# Side-chain changes in a minibinder against an IrrE N-terminal-like domain

The target was an IrrE N-terminal-like domain-containing protein, possibly represented here by a single domain. Its binding site was mostly helical, with a hydrophobic patch bordered by polar and charged side chains.

Target sequence: MTSSREWSRISPEDKSVVQKYFGEIPVKLGGMAKELGIVVKKSPTLPRSISGQIKRLESGMYEIKINKYESLARQRFTLAHEISHFLLHRNEINKLGEIADNVLYRSGASETIEYEANRLAAQIIMPEEAISERQQAIGNNIDENIVDQLAKEFGVSKAVMEIRIAAAEAAE

The starting binder had 64 residues and three helices: MDERVERLLRRAFRILIRAMRSPGRSRQELIFMLDLLLEMVELVGDPKSARKVRRLYKEVMRRR

Predicted complex (target, then binder):
Amino acid sequence: MTSSREWSRISPEDKSVVQKYFGEIPVKLGGMAKELGIVVKKSPTLPRSISGQIKRLESGMYEIKINKYESLARQRFTLAHEISHFLLHRNEINKLGEIADNVLYRSGASETIEYEANRLAAQIIMPEEAISERQQAIGNNIDENIVDQLAKEFGVSKAVMEIRIAAAEAAE
Amino acid sequence: MDERVERLLRRAFRILIRAMRSPGRSRQELIFMLDLLLEMVELVGDPKSARKVRRLYKEVMRRR
């Protein structure tokens, strides 16, 4: 859903970068981050309570750290979420120095910012056009094997894909 | 509300609740699923379901 409220807040320059990656599924989030000027690192030292964080470095660049010991699927969610903070909440990152779960709770703004990042992350990892194309190809013949295949294709869990498909059907 | 849409909502809630009860399911993935469900509920305009999603959201945030 490239017409969403969160998507409309992204600069034209950043939109043009992000949109290039929607043509290939699974979306290549590492390449997207690199083209946006973000350094991505998998960290063995993040507390277990923190899946990821984004911060501004003294150099002026931005860095995303992903918890190395989470599953690859969880790392993928986390990366999309942190990229979304870069796209939507750069002023907050600059003001606070970083965005992570424990920092946001202390700031008092965490629920709205996290909700926005999750909504955009979902649109990035499961782009509306790609979902619509698969839904049209499937029609009324959705079964559990097809949902499993879609989940693997998009790099998300079966449960996430099941809810995404139900939401898309309800919107019709 | 359309009967088809109501069935889709019930299915989506069932999937989320089952996931919340599954050991090893990450808090971040549950929040992701809740956000998808909240978008669905807001689209169809059902305040009762929206309150249920927000309640489940708070439950997930208190866990782990």
């Amino acid at each position: 859903m490239t017409s969403s409220r969160e998507w409309s807040r992204i600069s034209p320059e950043d939109k043009s970068v992000v949109q290039k990656y929607f043509g290939e599924i699974p979306v290549k989030l590492g390449g997207m981050a690199k083209e946006l000027g973000i350094v991505v690192k998998k960290s063995p030292t993040l507390p277990r309570s923190i899946s990821g964080q984004i911060k501004r470095l003294e150099s002026g660049m931005y860095e995303i750290k992903i918890n190395k010991y989470e599953s690859l699927a969880r790392q993928r969610f986390t990366l999309a979420h942190e990229i979304s903070h870069f796209l939507l909440h750069r002023n907050e990152i600059n003001k606070l120095g970083e965005i992570a779960d424990n920092v946001l709770y202390r700031s008092g703004a965490s629920e709205t910012i996290e909700y926005e990042a999750n909504r955009l992350a979902a649109q990035i990892i499961m782009p509306e056009e790609a979902i619509s194309e698969r839904q049209q190809a499937i029609g009324n013949n959705i079964d559990e094997n097809i949902v499993d295949q879609l989940a693997k294709e998009f790099g998300v869990s079966k449960a996430v894909m099941e809810i995404r498909i139900a939401a898309a059907e309800a919107a019709e | 509300m359309d009967e088809r849409v109501e069935r889709l909502l019930r299915r989506a809630f069932r999937i989320l609740i089952r996931a919340m009860r599954s050991p090893g399911r990450s808090r971040q993935e549950l929040i992701f699923m809740l956000d998808l469900l909240l978008e669905m509920v807001e689209l169809v305009g059902d305040p009762k379901s929206a309150r249920k999603v927000r309640r489940l959201y708070k439950e997930v945030m208190r866990r782990r």

Binder helix 2 laid Phe32, Met33, Leu36 and Met40 across the patch, which included target Phe77, Met126, Val160, Ile163 and Ala166. Binder helix 1 added Leu8 and Ile15 alongside them.

All structures and shifts in binding came from computation, not measurement. Each mutant was built from, and compared with, the baseline, meaning the best design up to that point.

## p.Leu8Lys/p.Gln28Phe/p.Phe32Tyr

The predicted verdict on p.Leu8Lys/p.Gln28Phe/p.Phe32Tyr was reduced binding. Binder Lys8 formed a salt bridge with target Glu169 but left Ala166 and Ala170. Binder Phe28 traded hydrogen bonds to target Ser51 and Thr78 for broader packing, while binder Tyr32 lost target Asn118, Ala121 and Ile125. Extra polarity on hydrophobic surfaces may have hurt, but no change was isolated.

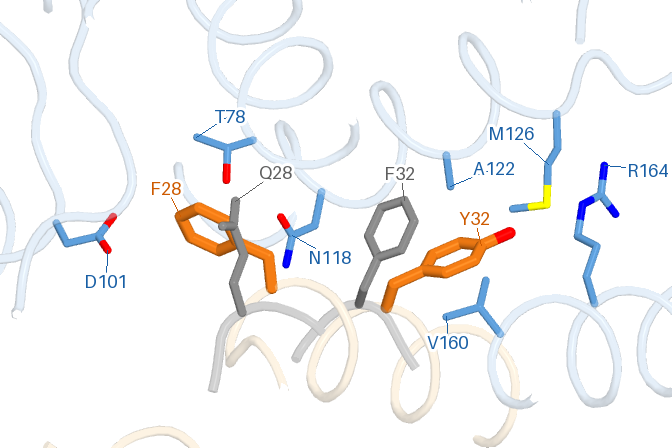
p.Phe32Tyr and p.Gln28Phe, with old side chains gray, new ones orange, and target residues, including Thr78, Asn118 and Met126, blue. Dashes in these pictures mark polar contacts in a single prediction; the discussion ignores those that don't recur across predictions.

## p.Gln28Val

After p.Gln28Val, the binder was predicted to bind much as before. Valine could not make glutamine's hydrogen bonds to target Ser51 and Thr78 and only grazed the surface, suggesting that those bonds contributed little. The starting design remained the baseline.

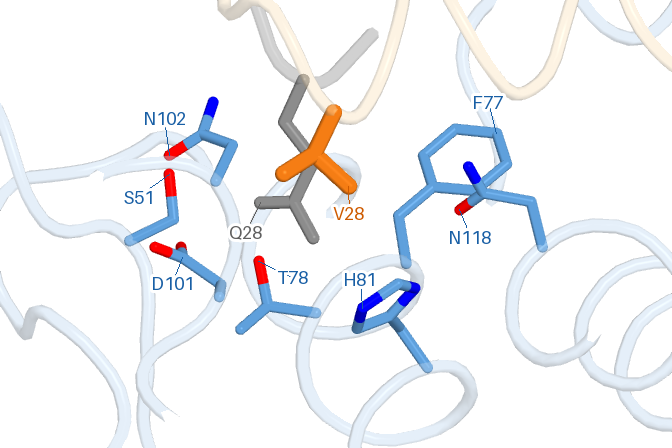
p.Gln28Val with target Ser51, Thr78 and Asp101.

## p.Ile31Leu

The change p.Ile31Leu was computed to be favorable for binding and entered the baseline. Isoleucine had brushed target Asn118, and leucine lightly touched Tyr105 as well, while binder Glu29 lost its packing against target Val160. These contacts did not explain the gain, though leucine's greater preference for helices may have helped.

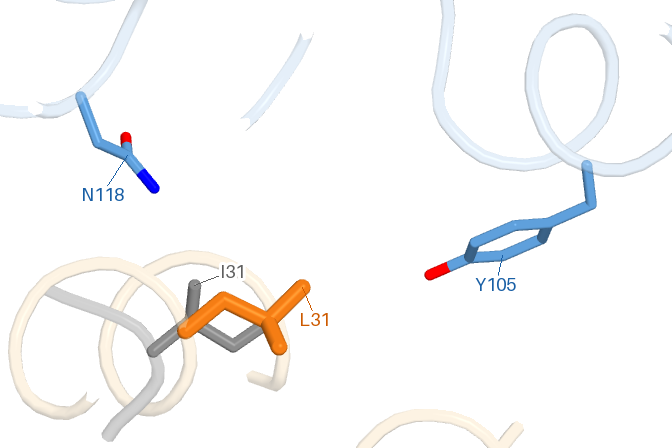
p.Ile31Leu with target Tyr105 and Asn118.

## p.Arg64Glu

In the model, p.Arg64Glu had no appreciable effect on binding, and it was not kept. The binder's terminal arginine had no lasting contact, and glutamate only skimmed target Ser49. The position was probably too peripheral for its charge to matter.

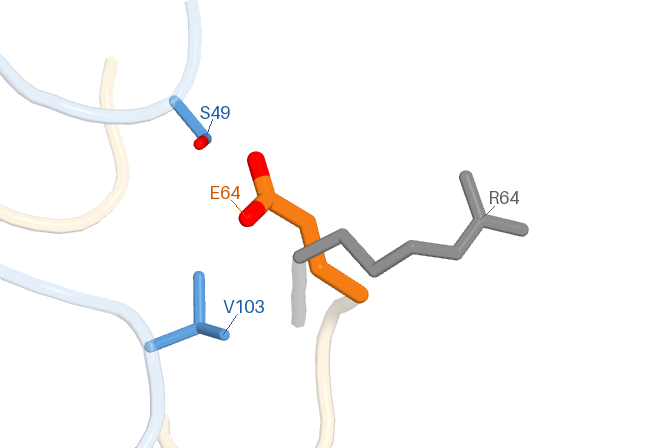
p.Arg64Glu with target Ser49 and Val103.

## p.Leu36Lys/p.Glu39Tyr/p.Glu42Tyr

The binder with p.Leu36Lys/p.Glu39Tyr/p.Glu42Tyr was expected to bind far less avidly than the baseline. Binder Leu36 and Glu39 had rested against target Ile163 and Arg119, respectively, and binder Glu42 had hydrogen-bonded to target Tyr115. The mutant could not be placed reliably, so its contacts were unknown. Burying a lysine charge in the hydrophobic patch was a plausible cause, but the bulky tyrosines could also have contributed.

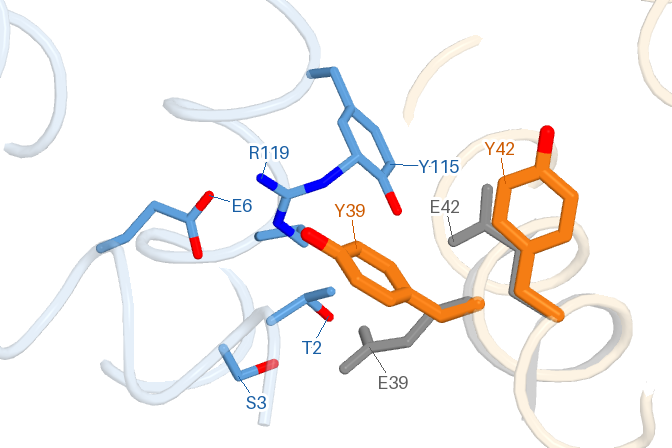
p.Glu39Tyr and p.Glu42Tyr, with the mutant overlaid on the baseline's pose, beside target Tyr115 and Arg119.

## p.Leu37Ala

Once p.Leu37Ala was introduced, the modelled interaction weakened. Both side chains made only glancing contact with target Ile163. Elsewhere, binder Leu16 settled against that residue, and binder Arg25 approached the similarly charged target Arg74. Leucine may have braced the binder's own helices, a role that can matter even with little direct target contact.

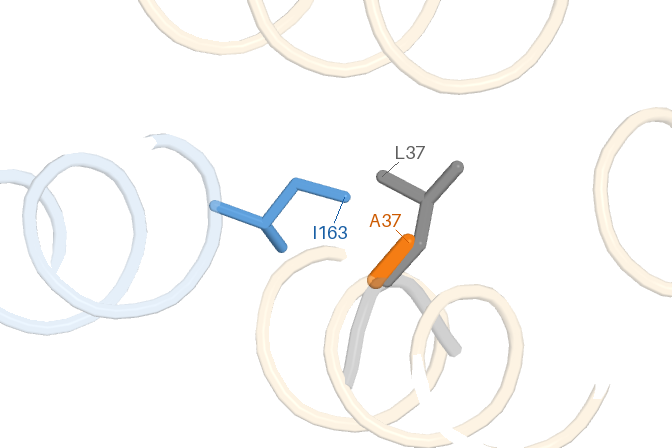
p.Leu37Ala with target Ile163.

## p.Arg4Tyr

For p.Arg4Tyr, the computed verdict was reduced binding. Arginine, early in binder helix 1, had hydrogen-bonded to the backbone of target Glu169. Tyrosine also hydrogen-bonded to that residue, so the contacts offered no clear reason for the loss.

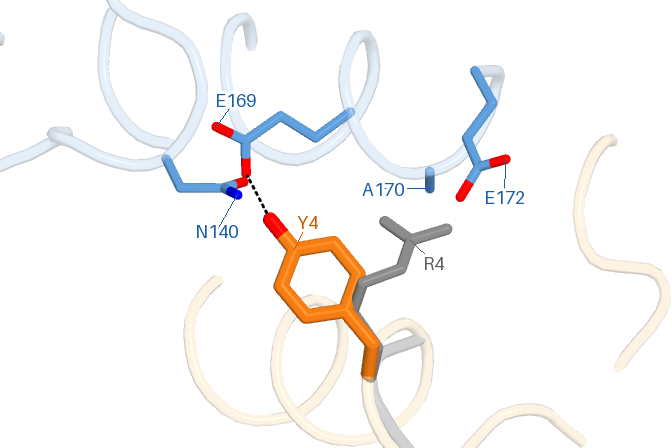
p.Arg4Tyr with target Glu169, Ala170 and Glu172.

## p.Ile15Val

After p.Ile15Val, the binder was predicted to bind tighter, and the change joined p.Ile31Leu in the baseline. Valine, one carbon smaller, kept this helix 1 position against target Ala159, Glu162 and Ile163. It may have fitted more comfortably against the target helix, although the unchanged contacts left the cause open.

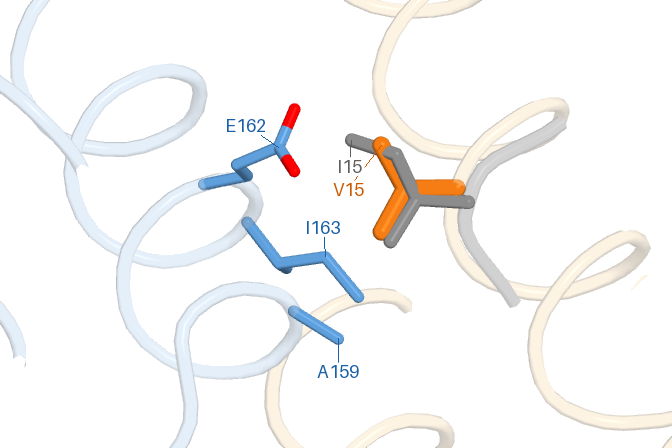
p.Ile15Val with target Ala159, Glu162 and Ile163.

## p.Leu16Trp/p.Glu39Leu/p.Met40Ala

The combination p.Leu16Trp/p.Glu39Leu/p.Met40Ala was strongly unfavorable for predicted binding. Binder Trp16, like the leucine it replaced, hardly reached target Ile163. Binder Leu39 gave up a salt bridge with target Arg119, and binder Ala40 kept target Ala167 but lost Ala166. Binder Leu8 also slipped off target Ala170. Thinner coverage of these alanines may have mattered, though the changes could not be separated.

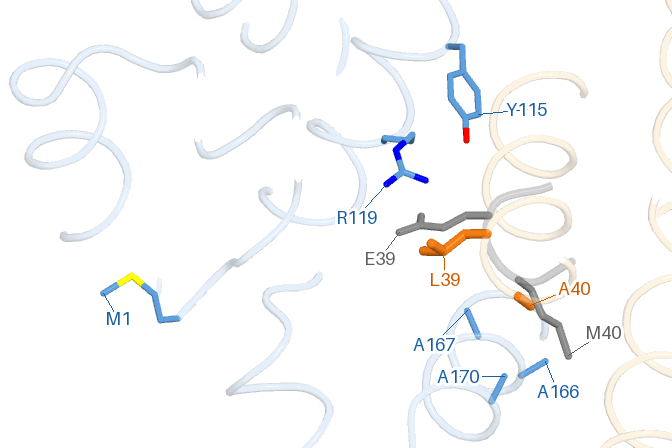
p.Met40Ala and p.Glu39Leu with target Arg119, Ala166 and Ala167.

## p.Leu8Val/p.Leu38Ser/p.Glu39Ile

Together, p.Leu8Val/p.Leu38Ser/p.Glu39Ile greatly weakened modelled binding. The shorter binder Val8 no longer reached target Ala170. Binder Ser38 stayed against target Tyr115 and added a hydrogen bond, while binder Ile39 replaced the salt bridge with packing against target Met1 and Arg119. All three new residues suit helices less well than their predecessors, which may have compounded the lost contacts.

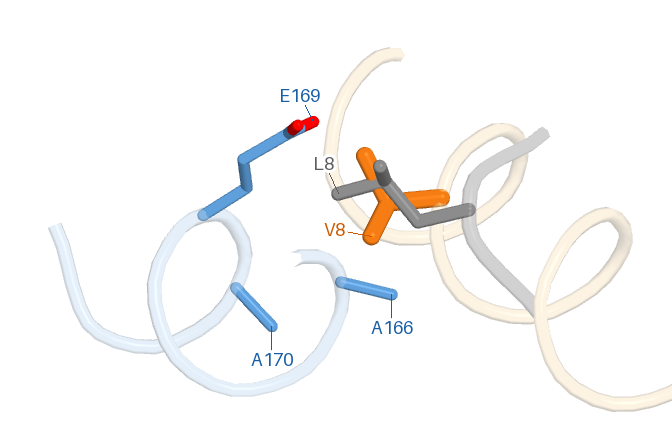
p.Leu8Val with target Ala166, Glu169 and Ala170.

## p.Glu39Thr

With p.Glu39Thr, the binder was expected to bind about as avidly as the baseline, which stayed in place. Threonine lost the salt bridge and lay only loosely against target Met1 and Arg119. The bridge therefore seemed dispensable, and its loss alone was unlikely to explain the large drops in the preceding mutants.

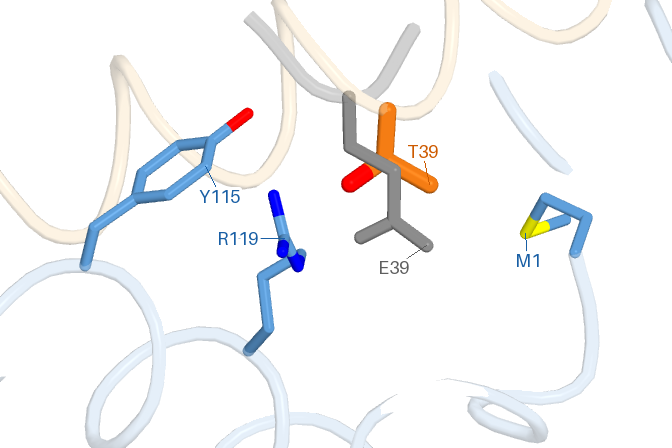
p.Glu39Thr with target Met1, Tyr115 and Arg119.

## p.Leu8Tyr

Once p.Leu8Tyr was in place, the predicted interaction weakened. Tyrosine kept target Ala166 and Glu169 and reached Ile142, but lost Ala170, which binder Val5 now touched. Lysine and valine at binder position 8 had also lost that contact, suggesting that leucine best matched the shape of this surface.

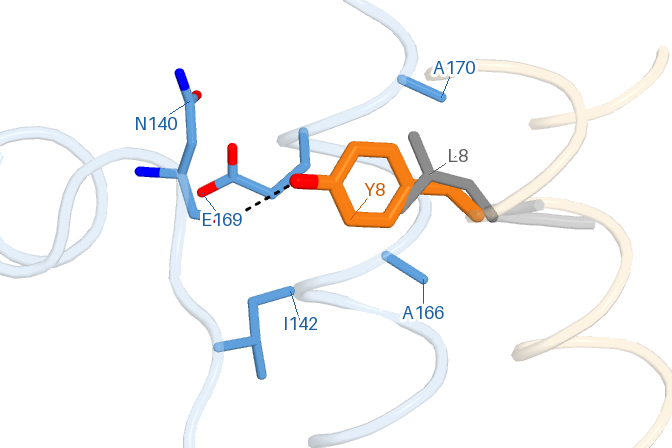
p.Leu8Tyr with target Ile142, Ala166, Glu169 and Ala170.

## p.Arg25Pro

The verdict on p.Arg25Pro was essentially unchanged predicted binding, and it was set aside. In this binder loop, arginine had brushed target Arg74, Ser157 and Ala159, whereas proline brushed only the first. Binder Glu29 shifted its packing from target Phe77 to Arg74. The loop apparently tolerated both added rigidity and the loss of a charge.

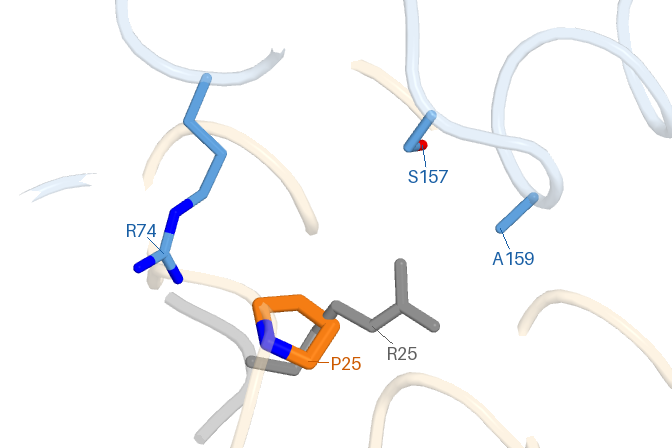
p.Arg25Pro with target Arg74, Ser157 and Ala159.

## p.Gln28Asn

After p.Gln28Asn, computed binding remained about the same, so the baseline stood. In that baseline, glutamine hydrogen-bonded to target Ser51 and lay against Phe77 and Asp101. The shorter amide preserved these contacts and added a hydrogen bond to target Asp101. Such a bond may bring little when it merely replaces one to water.

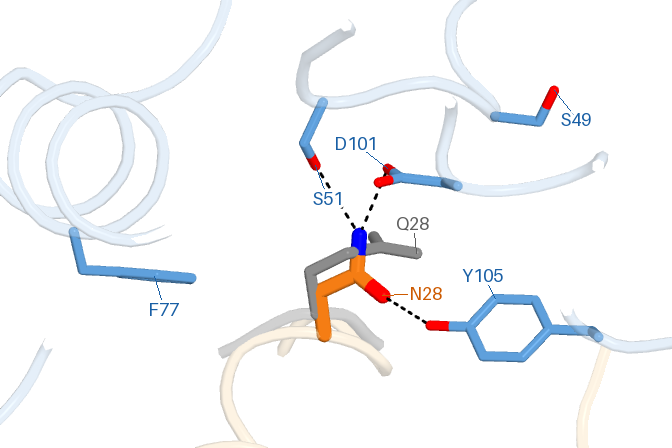
p.Gln28Asn with target Ser51, Phe77 and Asp101.

## p.Arg4Glu

The change p.Arg4Glu was roughly neutral for predicted binding and was not carried forward. Glutamate lost the hydrogen bond to the backbone of target Glu169 and brought a like charge near it, while binder Met61 gained contact with target Tyr105. That backbone bond thus appeared unnecessary, leaving the earlier tyrosine result unexplained.

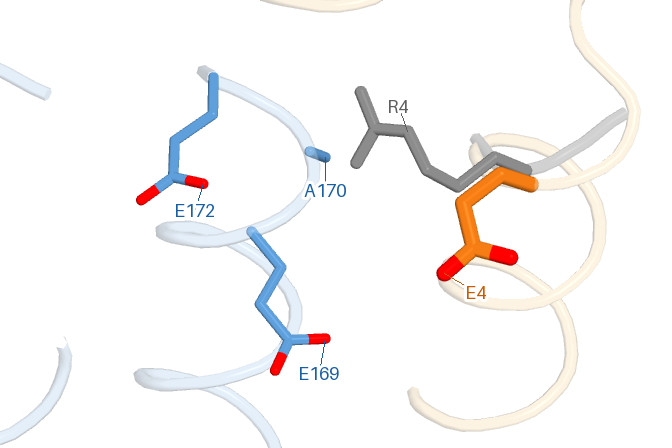
p.Arg4Glu with target Glu169, Ala170 and Glu172.

## p.Gln28His/p.Leu31Val/p.Phe32Trp

In the model, p.Gln28His/p.Leu31Val/p.Phe32Trp had little net effect on binding, and the baseline was retained. Binder His28 hydrogen-bonded to target Ser51 and Asp101, while binder Val31 made only faint contacts. Binder Trp32 covered much the same patch as phenylalanine and hydrogen-bonded to the backbone of target Asn118.

Binder Asp35 gained a salt bridge with target Arg106, but binder Glu29 lost one with target Arg74, and binder Leu36 left target Ile163. Gains and losses may have cancelled.

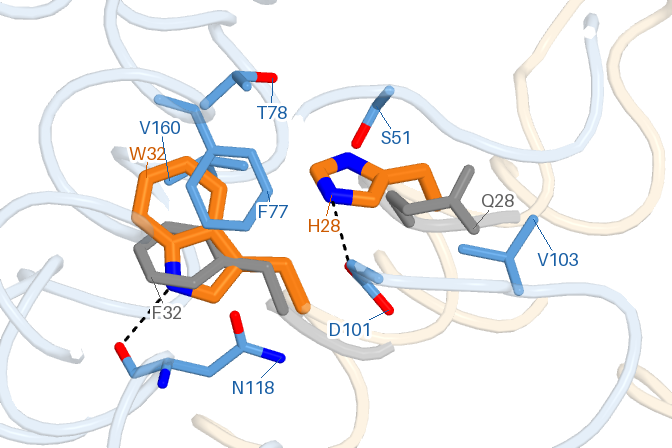
p.Phe32Trp and p.Gln28His with target Ser51, Phe77, Asp101 and Asn118.

## p.Gln28Ser/p.Asp35Thr/p.Glu39Thr

The binder with p.Gln28Ser/p.Asp35Thr/p.Glu39Thr was expected to bind more avidly than the baseline, and replaced it. Binder Ser28 kept the hydrogen bond to target Ser51 with less packing. Binder Thr35 lost aspartate's hydrogen bond to target Asn118 but extended its packing from Tyr115 and Asn118 to Arg119. Binder Thr39 met that arginine with a hydrogen bond instead of a salt bridge.

In binder helix 3, Tyr57 and Lys58 newly engaged target Tyr115 and Glu111, respectively, so smaller, uncharged side chains may have allowed a closer approach. Since p.Glu39Thr alone had been neutral, the gain probably required at least one of its companions.

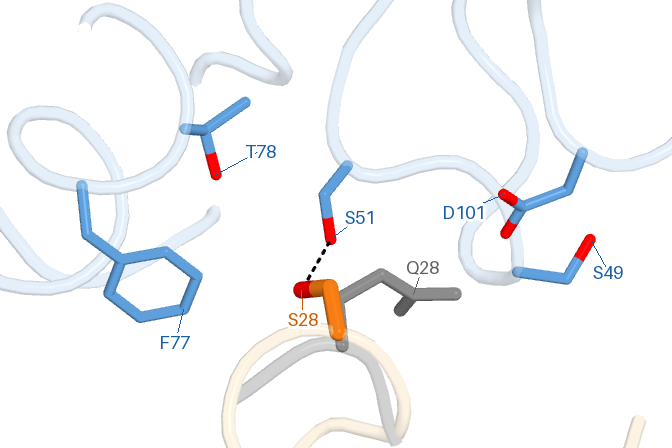
p.Gln28Ser with target Ser51, Phe77 and Asp101.

## p.Met40Phe

Once p.Met40Phe was introduced, the predicted interaction persisted at about the same strength, and the change was not adopted. Phenylalanine kept methionine's contacts with target Ala166 and Ala167 and added Ala170, which binder Val5 also reached. Meanwhile, binder Ser26 left target Arg74. The ring seemed to fit without offering a net benefit.

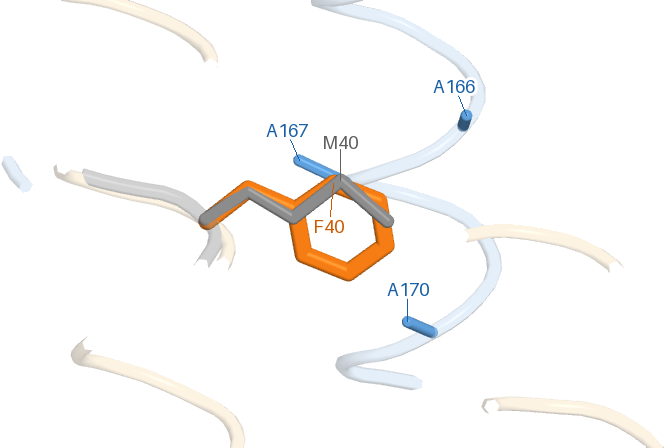
p.Met40Phe with target Ala166, Ala167 and Ala170.

## The resulting design

The best design carried p.Ile15Val/p.Gln28Ser/p.Ile31Leu/p.Asp35Thr/p.Glu39Thr. It was predicted to bind far better than the starting binder, with a confidently modelled interface.

Final sequence: MDERVERLLRRAFRVLIRAMRSPGRSRSELLFMLTLLLTMVELVGDPKSARKVRRLYKEVMRRR

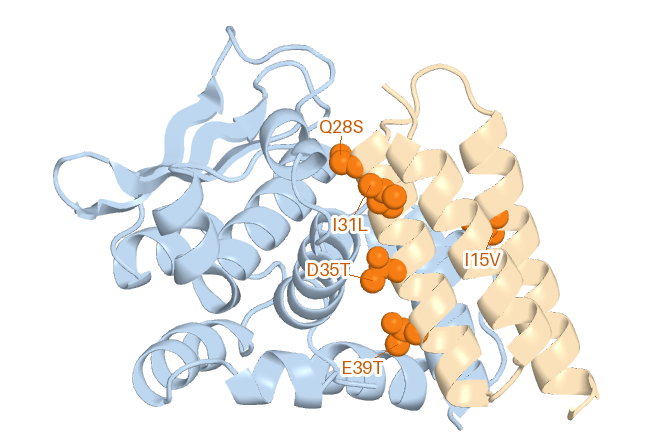
The whole final complex, with the target pale blue, the binder pale orange and the changed side chains as orange spheres.

## What this target wanted from a binder

The predictions favored a hydrophobic center on binder helix 2, with an aromatic residue at 32 against target Phe77, Met126 and Val160, supported by sizable nonpolar residues at 33, 36 and 40. On binder helix 1, they preferred leucine at 8 and valine at 15. Leucine was also preferred at binder positions 31 and 37, despite scant target contact.

Around that center, the predictions favored the small polar combination of binder Ser28, Thr35 and Thr39, facing target Ser51, Asn118 and Arg119, although position 28 accepted several side chains. The favored design also paired binder Glu29 with target Arg74, binder Arg27 with target Asp101, and binder Leu38 and Tyr57 with target Tyr115.

In the binder, the predictions argued against tyrosine at 4 or 8 and alanine at 37. The largest predicted losses came from combinations that put a bulky uncharged residue at 39 while charging or shrinking a nonpolar neighbor at 36, 38 or 40. Extra hydrogen bonds or packing alone did not reliably improve predicted binding.